# Antibody Fv edits against a Paenibacillus DUF2538 protein

The binder covers a surface of helices and loops on a DUF2538 family protein from an unclassified Paenibacillus. That surface combines acidic side chains, aromatic and aliphatic patches, and a glycine-rich stretch with accessible backbone. All structures and binding effects described here are predicted rather than measured.

Target sequence: MYFYNEYHQFNFHVMLEKYPIAQQNAEYRVACYIVAHPEIYEKATRKSWENIFDEWMDTEDFSRGIQLLIDLGLHLYGGGFHRFDLLYGIETWDIGNYSVFKQACEIRKSFA

Starting Fv: VH: EVQLVESGGGLVKPGGSLKLSCAASGFKVGKRLMSWVRQTPEKRLEWVAMISGREDDGYYPDSVKGRFTISRDNAKNTLYLQMSSLRSEDTAMYYCARLAVNGVIKYWGQGTLVTVSS VL: DIQMTQSPASQSASLGESVTITCLASQTISFKLAWYQQKPGKSPQLLIYAAVLLKDGVPSRFSGSGSGTKFSFKISSLQAEDFVSYYCQQNYNKSLTFGGGTKLEIK

The predicted pose of the binder on its target:
Amino acid sequence: MYFYNEYHQFNFHVMLEKYPIAQQNAEYRVACYIVAHPEIYEKATRKSWENIFDEWMDTEDFSRGIQLLIDLGLHLYGGGFHRFDLLYGIETWDIGNYSVFKQACEIRKSFA
Amino acid sequence: EVQLVESGGGLVKPGGSLKLSCAASGFKVGKRLMSWVRQTPEKRLEWVAMISGREDDGYYPDSVKGRFTISRDNAKNTLYLQMSSLRSEDTAMYYCARLAVNGVIKYWGQGTLVTVSS
Amino acid sequence: DIQMTQSPASQSASLGESVTITCLASQTISFKLAWYQQKPGKSPQLLIYAAVLLKDGVPSRFSGSGSGTKFSFKISSLQAEDFVSYYCQQNYNKSLTFGGGTKLEIK
């Protein structure tokens, strides 16, 4: 499994412990994988969860590339409610974040 | 603290129109997935309108499509439901709702009663 | 639309007993099911989301289980305040269909 760095991997395992449903559910697993990204995780939440995607999306600022990863996560997690511009993502992401996108797709596909 | 307060309900004749308001506090309605949900006299729950924070277009079930319009005024932090061509089966308690990103209803208002009767 | 068939419509039970309410979906909805409690004269309140996860502050005597098409909601050790109405809701797609409800009455 590809991780952006060691912090991404560590954060992902922490999120899987917090949200055990992600071990059996591709939608929750890909949400955990995206939010575990270090630049997202640092700003997203340290305290509590009722939903993996929560208030931090509205109160925090993200770079364009990171916002596109959040949008991807919302698209893969929340069927029908959230659009995603794939071409804009591909044109914006560096190689590391492009690899995160590819791995997110593999995660979402693996339990389909 | 999140609060949702509905108003504008009342008695209306079939074919009439009514506009419901939902005053929101503790969050910005323009940034959230918002909905109107009704509860009929038989206690059935039905969603009737949905609007996302990233789009101005509403989504509706077939039962009300073309008759109901969801909208918001971000400056007043208020959600609206414009109802027209009202029918007796539209009689219900109407709740304003804030949804989580995946459609789970996280917060409900107290409701406003709409009665459609001759 | 995804139909949600909730049963029973009404259930009587005594204090301290356990009850189980069932929702059946007309197609798979994965884990995308929520349970709400509605006290008389009040709006519904979320208890369980993702079929199995308790909302913060909800007592542990409430639980949910199931995935796919069959879901169960259980209340263990019933207390007086639990004799109210309960609804399931699918959040798999935008239709957001609710079950018909279950009224729980004290024997």
């Amino acid at each position: 499994m590809y991780f952006y760095n060691e912090y991404h991997q560590f954060n992902f395992h922490v999120m899987l412990e917090k949200y055990p449903i992600a071990q059996q559910n591709a939608e929750y697993r890909v949400a955990c994988y995206i939010v575990a990204h270090p630049e997202i995780y640092e700003k997203a939440t340290r305290k509590s969860w009722e939903n993996i995607f929560d208030e931090w999306m509205d109160t925090e600022d993200f770079s364009r590339g990171i916002q596109l990863l959040i949008d991807l996560g919302l698209h893969l997690y929340g069927g029908g409610f959230h659009r995603f511009d794939l071409l804009y993502g591909i044109e914006t992401w560096d190689i590391g974040n492009y690899s995160v996108f590819k791995q997110a797709c593999e995660i979402r596909k693996s339990f389909a | 603290e999140v609060q949702l307060v509905e108003s504008g309900g009342g008695l209306v004749k079939p074919g009439g129109s009514l506009k419901l308001s939902c005053a929101a506090s503790g969050f910005k309605v323009g940034k959230r997935l918002m909905s109107w949900v009704r509860q009929t006299p038989e206690k059935r729950l039905e969603w009737v309108a949905m609007i996302s924070g990233r789009e101005d277009d509403g989504y509706y079930p077939d039962s009300v499509k073309g008759r109901f319009t969801i909208s918001r005024d971000n400056a007043k932090n208020t959600l609206y439901l414009q109802m027209s061509s009202l029918r007796s089966e539209d009689t219900a308690m109407y709740y304003c709702a804030r949804l989580a990103v995946n459609g789970v209803i996280k917060y409900w208002g107290q409701g406003t009663l709409v009665t459609v009767s001759s | 639309d995804i139909q949600m068939t909730q049963s029973p419509a009404s259930q009587s039970a005594s204090l301290g007993e356990s009850v189980t309410i069932t929702c059946l979906a007309s197609q798979t909805i994965s884990f995308k099911l929520a349970w709400y409690q509605q006290k008389p004269g009040k709006s519904p309140q979320l208890l369980i989301y993702a079929a199995v996860l308790l909302k913060d502050g909800v007592p542990s005597r409430f639980s949910g289980s199931g995935s796919g098409t069959k879901f169960s909601f259980k209340i263990s050790s019933l207390q007086a305040e639990d004799f109210v109405s309960y609804y399931c809701q699918q959040n798999y797609n935008k239709s957001l269909t609710f079950g018909g409800g279950t009224k729980l009455e004290i024997k």

H: and L: mark the binder's heavy and light chains, and target residues have no prefix. Numbering runs sequentially along each chain, not by an antibody scheme.

At the start, H:V101 and H:N102 in CDR-H3 lie against Y77, while residues from both chains surround F81. Basic side chains pair with E27, D54, E55 and D58, and the light chain also covers I21, Y28 and E50. Each variant is built on the running best, initially this Fv, and compared with it.

## H:K31L and L:K94L

H:K31 in CDR-H1 grazes D58. L:K94 in CDR-L3 rests against G80 and F81 and hydrogen-bonds to the G80 backbone. Predicted affinity is essentially unchanged, and neither edit is kept. H:L31 contacts D58, while L:L94 preserves the packing without the hydrogen bond. That bond may be dispensable, or the effects may cancel.

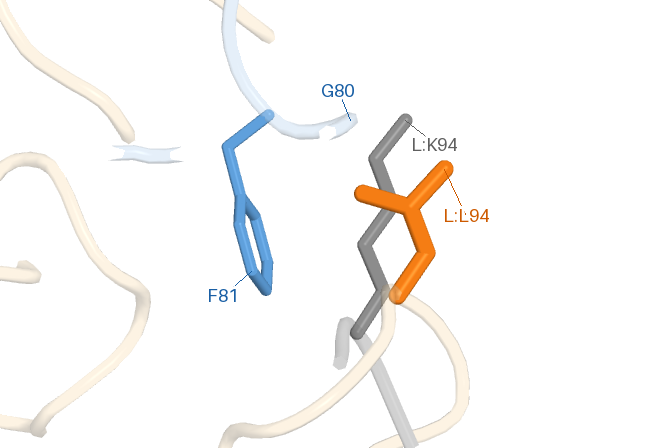
L:K94L beside G80 and F81, with the old side chain gray, the new one orange and target residues blue. Only one of the repeated predictions is pictured each time, with dashes for its possible hydrogen bonds; the text counts only contacts that most of the models share.

## H:R54Y and L:L53S

H:R54 in CDR-H2 forms a salt bridge with D71, and L:L53 in CDR-L2 brushes I21. Computed binding stays about level, so the starting Fv remains the running best. The tyrosine lies against H82, and the serine has no lasting contact. Aromatic packing may compensate for the lost charge pair.

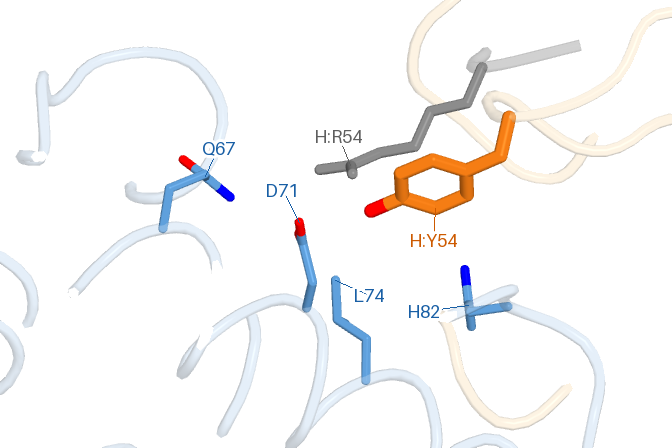
H:R54Y with Q67, D71, L74 and H82.

## H:N102Q and H:V104T

In CDR-H3, H:N102 touches and hydrogen-bonds to Y77, whereas H:V104 has no regular target partner. This variant outperforms the start in silico and becomes the running best. H:Q102 hydrogen-bonds to E27, Y28 and the Y77 backbone, and lies against both tyrosines. Glutamine's extra methylene plausibly supplies the reach, although H:T104, still off the target, could contribute indirectly.

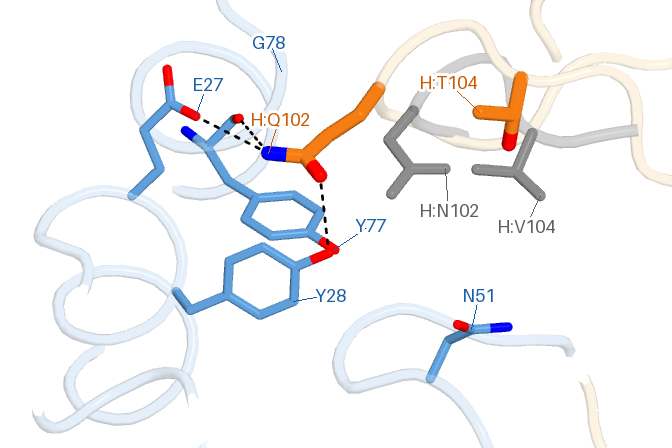
H:N102Q and H:V104T with E27, Y28, N51, Y77 and G78.

## H:R32Y and H:E55V

H:R32 in CDR-H1 forms salt bridges with E55 and D58, while H:E55 in CDR-H2 pairs with R83. Predicted affinity is lower, and the edits are dropped. The tyrosine only skims the acidic pair, and the valine touches R83 without a complementary charge. Lost electrostatic attraction is a likely cost, though its division between the sites is unknown.

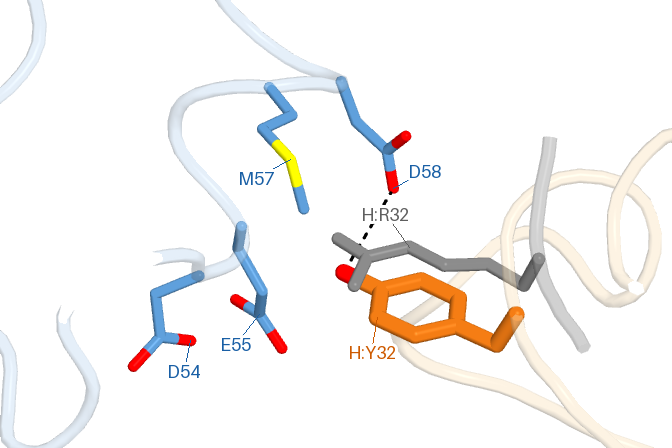
H:R32Y with D54, E55, M57 and D58.

## H:Y59N and L:K32L

H:Y59 in CDR-H2 has marginal contact with R83, and L:K32 in CDR-L1 makes a salt bridge with E27. Computed binding goes down sharply, leaving the running best in place. Neither replacement engages the target, and the hydrogen bonds from H:Q102 to E27 and L:K94 to G80 disappear. Depriving E27 of its positive partner is the most plausible cause.

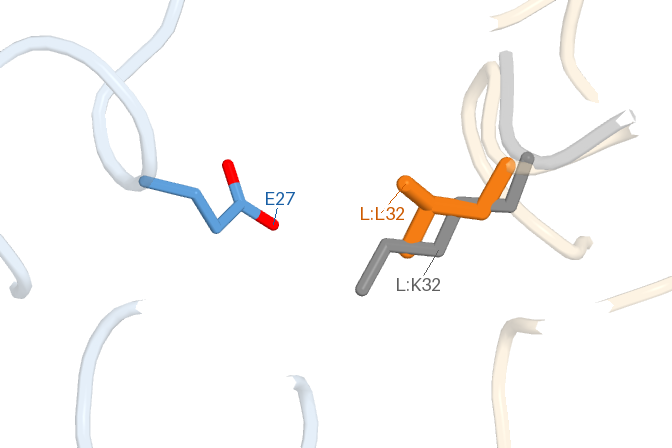
L:K32L with E27.

## H:R98S and L:K94R

H:R98 in CDR-H3 pairs with E55, while L:K94 meets F81 and the G80 backbone. The variant is inferior by the score and is set aside. L:R94 preserves the lysine's contacts, but H:S98 falls short of the target, and H:Q102 loses its hydrogen bonds. This suggests that H:R98 both complements the acidic helix and helps position its own loop.

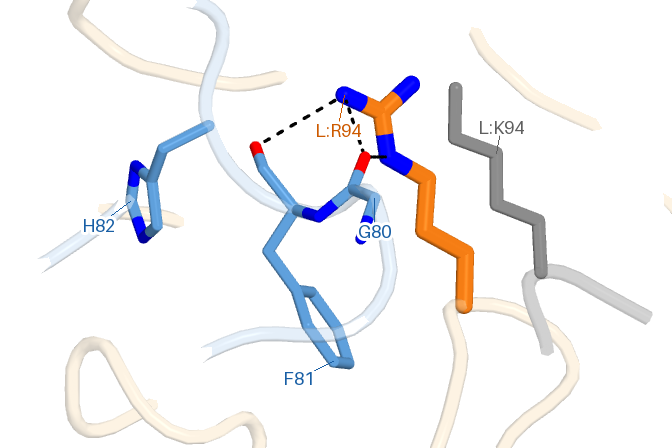
L:K94R with G80, F81 and H82.

## H:R32G and H:G103A

H:R32 bridges E55 and D58, and H:G103 in CDR-H3 just reaches F81. The pair underperforms in silico and is not retained. Alanine's methyl group settles against F81, but glycine has no side chain to pair with the acids. The added packing apparently cannot offset that loss and the accompanying loss of H:Q102 bonds to E27 and Y77.

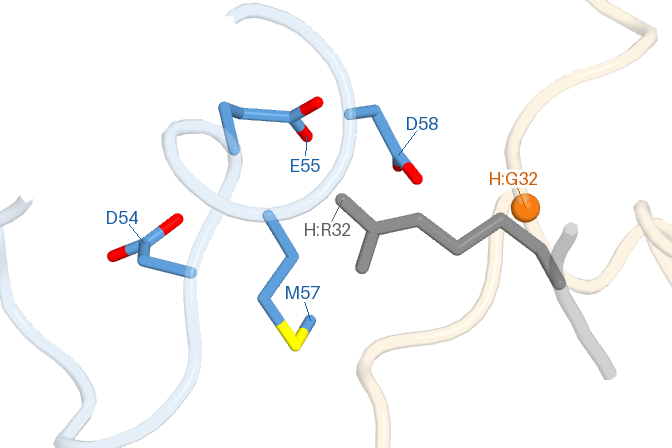
H:R32G with D54, E55, M57 and D58.

## H:R32G and H:S52Y

The same arginine, partner to E55 and D58, is edited alongside H:S52 in CDR-H2, which lightly contacts F81. Computed binding goes down, so the running best stands. H:Y52 meets F81 and bonds to the H82 backbone, while H:V101 loses its hold on H82. The tyrosine may simply displace an existing contact. H:R98 picks up D58, but seemingly cannot replace H:R32.

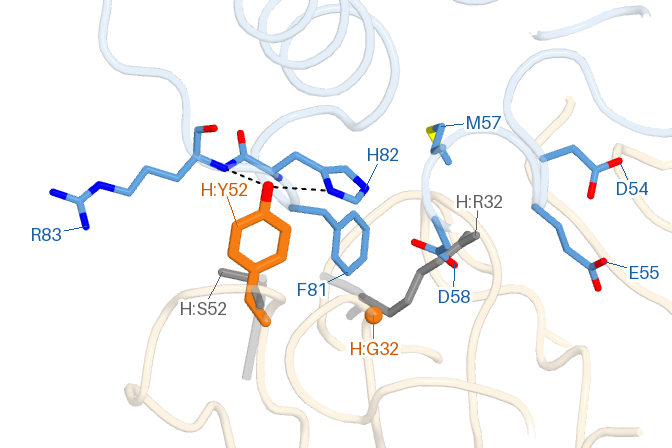
H:R32G and H:S52Y with target residues including E55, D58, F81 and H82.

## H:V101I and L:L53V

H:V101 nestles among L74, Y77 and H82, with its backbone hydrogen-bonded to H82. L:L53 rests against I21. Predicted affinity is lower, and neither edit carries forward. Isoleucine adds contact with F53 but gives up the backbone bond, while L:V53 withdraws from the target. Extra bulk may shift CDR-H3, although the missing I21 contact could also explain the result.

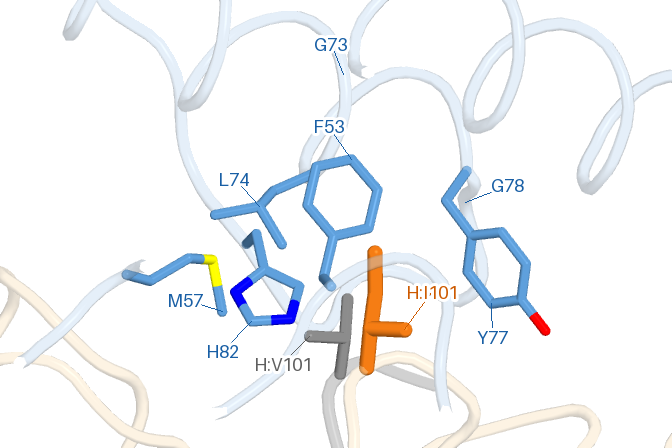
H:V101I with neighbours including F53, L74, Y77 and H82.

## H:G26H and L:K32I

H:G26 in CDR-H1 lies at the fringe of E55, and L:K32 pairs with E27. By the score, this variant is far inferior, and it is discarded. The histidine makes no persistent contact, and the isoleucine merely grazes N25. As with leucine here, E27 loses its salt bridge and its bond to H:Q102, strengthening the inference that this site needs positive charge.

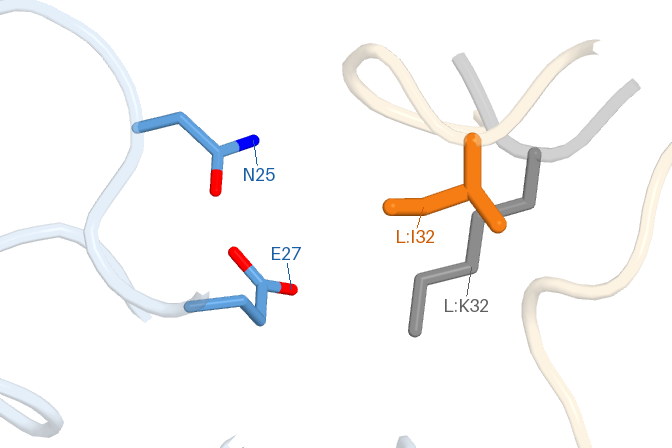
L:K32I with N25 and E27.

## H:K28S and H:L33K

Within CDR-H1, H:K28 skims D58 and H:L33 sits against F81. Predicted affinity is much lower, so the running best is unchanged. H:S28 leaves the target, while H:K33 keeps contact with F81 and bonds to its backbone. Partly burying a charge beside that ring probably costs more than the bond returns. H:Q102 also loses its bonds to E27 and Y28.

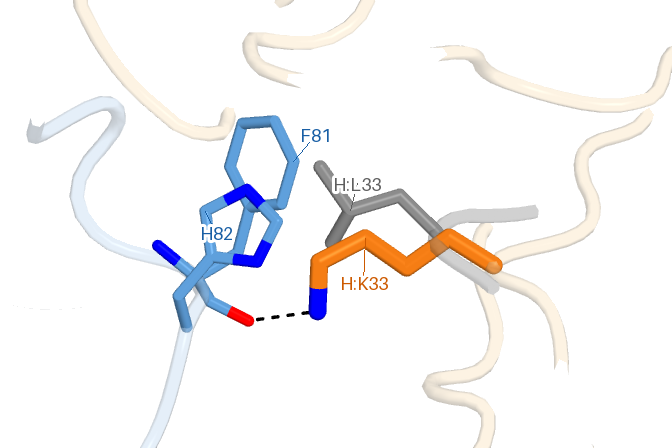
H:L33K with F81 and H82.

## L:K32R and L:K55R

L:K32 supplies the salt bridge to E27, and L:K55 in CDR-L2 brushes E50. Computed binding goes up, and both edits enter the running best. L:R32 retains the bridge and hydrogen-bonds to the backbone of Y77 and G78, as its broad guanidinium group allows. L:R55 and framework residue L:Y49 now lie against E50, and L:L53 reaches Y28. Either arginine could account for the gain.

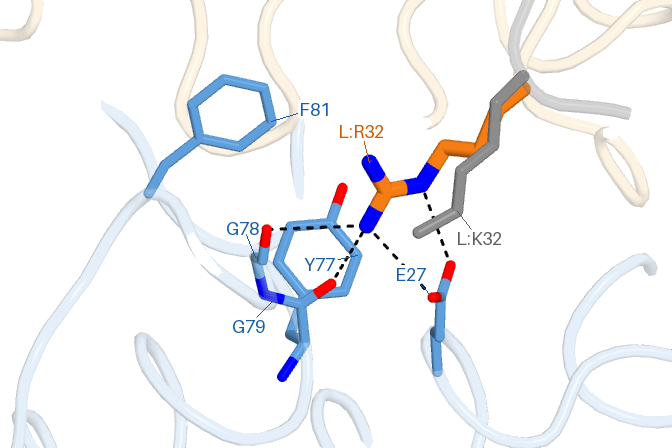
L:K32R with E27, Y77, G78, G79 and F81.

## H:E55V and L:L53N

H:E55 forms a salt bridge with R83, while L:L53 spans I21 and Y28. The variant underperforms the running best in silico and is dropped. Valine keeps only the packing against R83, and asparagine disengages from the target. A polar amide is probably a poor match for the I21 and Y28 patch, though the lost bridge may contribute.

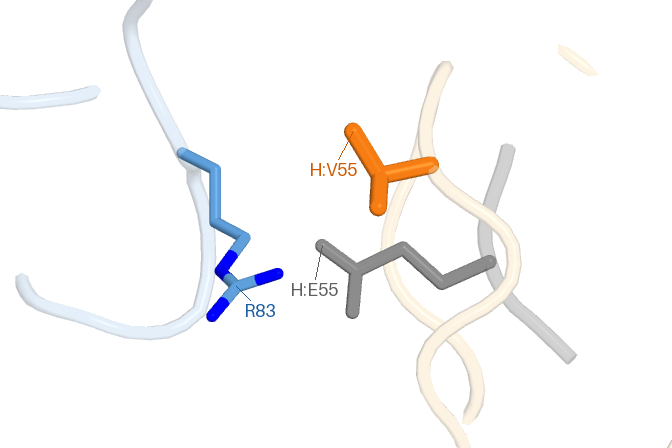
H:E55V with R83.

## H:E55V and H:K106Y

H:E55 again starts paired with R83. H:K106 in CDR-H3 hydrogen-bonds to N51 and forms a salt bridge with D54. Predicted affinity is higher, making this the running best. H:Y106 lies against E50 and hydrogen-bonds to E50 and N51, while L:R55 loses its packing there. H:V55 stays against R83. Because H:E55V also appears in unfavorable variants, the tyrosine's fit to this loop is the likelier benefit, but neither edit is tested alone.

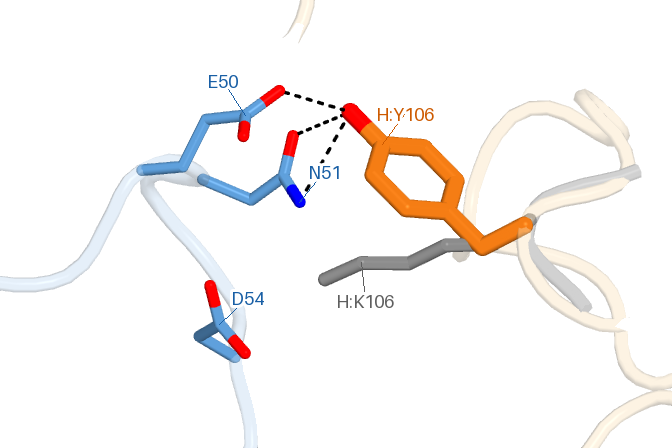
H:K106Y with E50, N51 and D54.

## H:V101A and L:L53I

H:V101 contacts L74, Y77 and H82, and L:L53 covers I21 and Y28. Computed binding goes down, and the edits are left behind. Alanine keeps Y77 and the backbone bond to H82, but loses the packing against L74 and H82. L:I53 scarcely reaches I21. Poorer nonpolar filling at either site is a reasonable explanation.

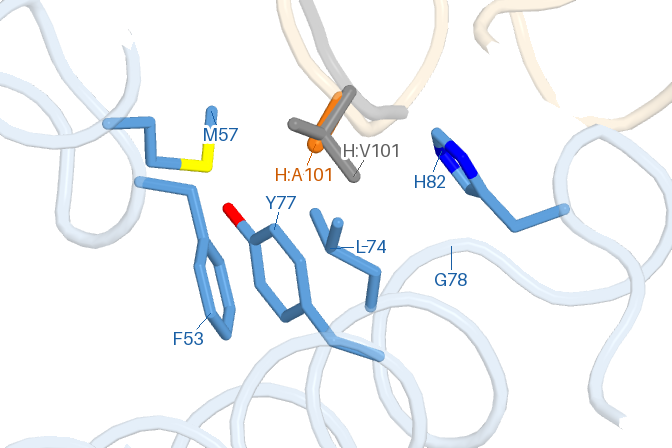
H:V101A with neighbours including F53, L74, Y77 and H82.

## H:L33I and L:L54F

H:L33 now rests against F81 and H82, while L:L54 in CDR-L2 grazes E50. This variant underperforms by a wide margin in silico and is not kept. Both replacements retain those contacts, which leaves the size of the drop unexplained. H:Y106 and L:Y49 lose their packing against E50, hinting at a disturbance from the larger phenylalanine, but isoleucine's different branching may also matter.

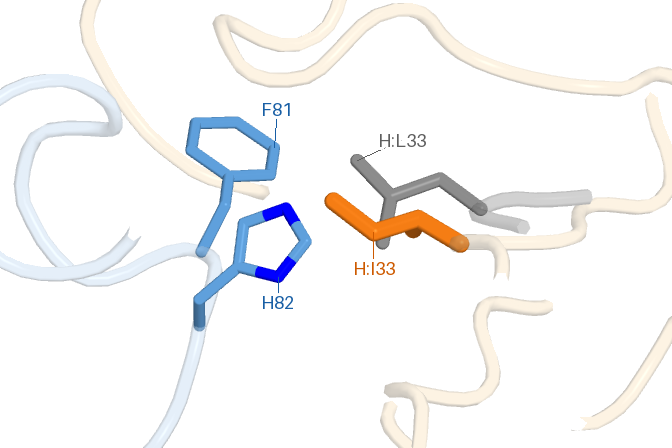
H:L33I with F81 and H82.

## H:Y59F and L:A50L

H:Y59 lies against F81 in the running best, and L:A50 in CDR-L2 sits against Y28. Predicted affinity is far lower, and neither edit is adopted. H:F59 leaves F81 and only brushes G80. L:L50 contacts I21 as well as Y28, while H:Y106 loses its bond to E50. Crowding by leucine or removal of the tyrosine hydroxyl could be responsible.

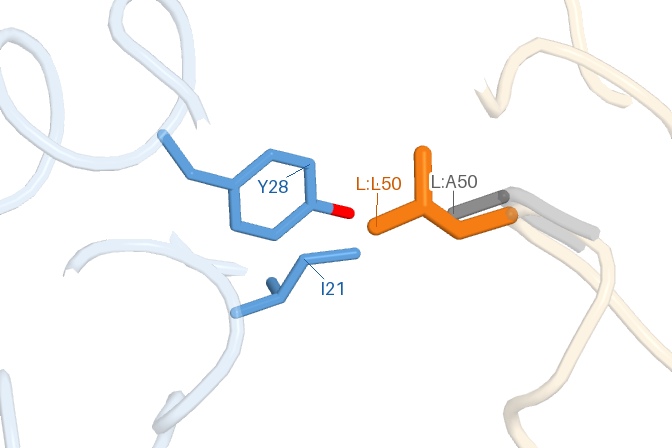
L:A50L with I21 and Y28.

## The resulting Fv

The overall best design carries H:E55V, H:N102Q, H:V104T, H:K106Y, L:K32R and L:K55R. It is far superior to the start by the score, and its interface is modelled with confidence.

Final Fv: VH: EVQLVESGGGLVKPGGSLKLSCAASGFKVGKRLMSWVRQTPEKRLEWVAMISGRVDDGYYPDSVKGRFTISRDNAKNTLYLQMSSLRSEDTAMYYCARLAVQGTIYYWGQGTLVTVSS VL: DIQMTQSPASQSASLGESVTITCLASQTISFRLAWYQQKPGKSPQLLIYAAVLLRDGVPSRFSGSGSGTKFSFKISSLQAEDFVSYYCQQNYNKSLTFGGGTKLEIK

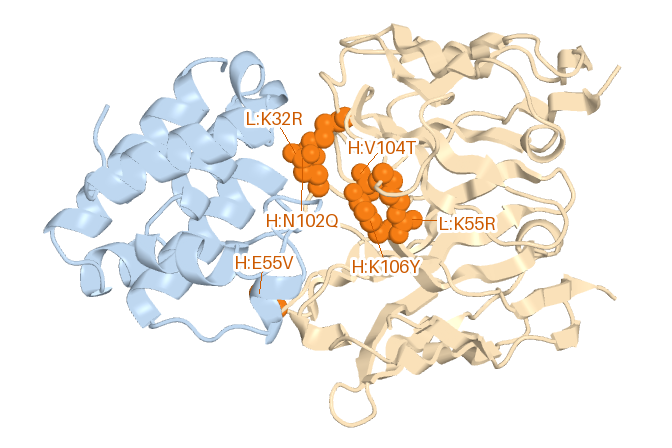
The whole final complex, with the target pale blue, the binder pale orange and side chains that differ from the start as orange spheres.

## What this target wants from a binder

The predictions favor positive side chains facing the acidic helices: H:R32 at E55 and D58, H:R98 at E55, and L:R32 at E27. They also favor polar groups with enough reach to link neighbouring features, such as H:Q102 between E27 and the Y77 backbone, and H:Y106 across E50 and N51. Some charge pairs appear replaceable: the final design gives up the D54 bridge, and H:D57 partners R83 in place of H:E55.

At the nonpolar patches, modelled binding favors a particular fit: H:V101 among L74, Y77 and H82, H:L33 and H:Y59 against F81, L:L53 across I21 and Y28, and a small L:A50 beside Y28.

Since edits come in pairs, individual preferences remain inferences. The predictions argue most strongly against a hydrophobic replacement for L:R32, and also against removing H:R32 or H:R98, putting charge at H:L33, enlarging L:A50 or resizing H:V101. They favor preserving these close fits while extending hydrogen bonding around them.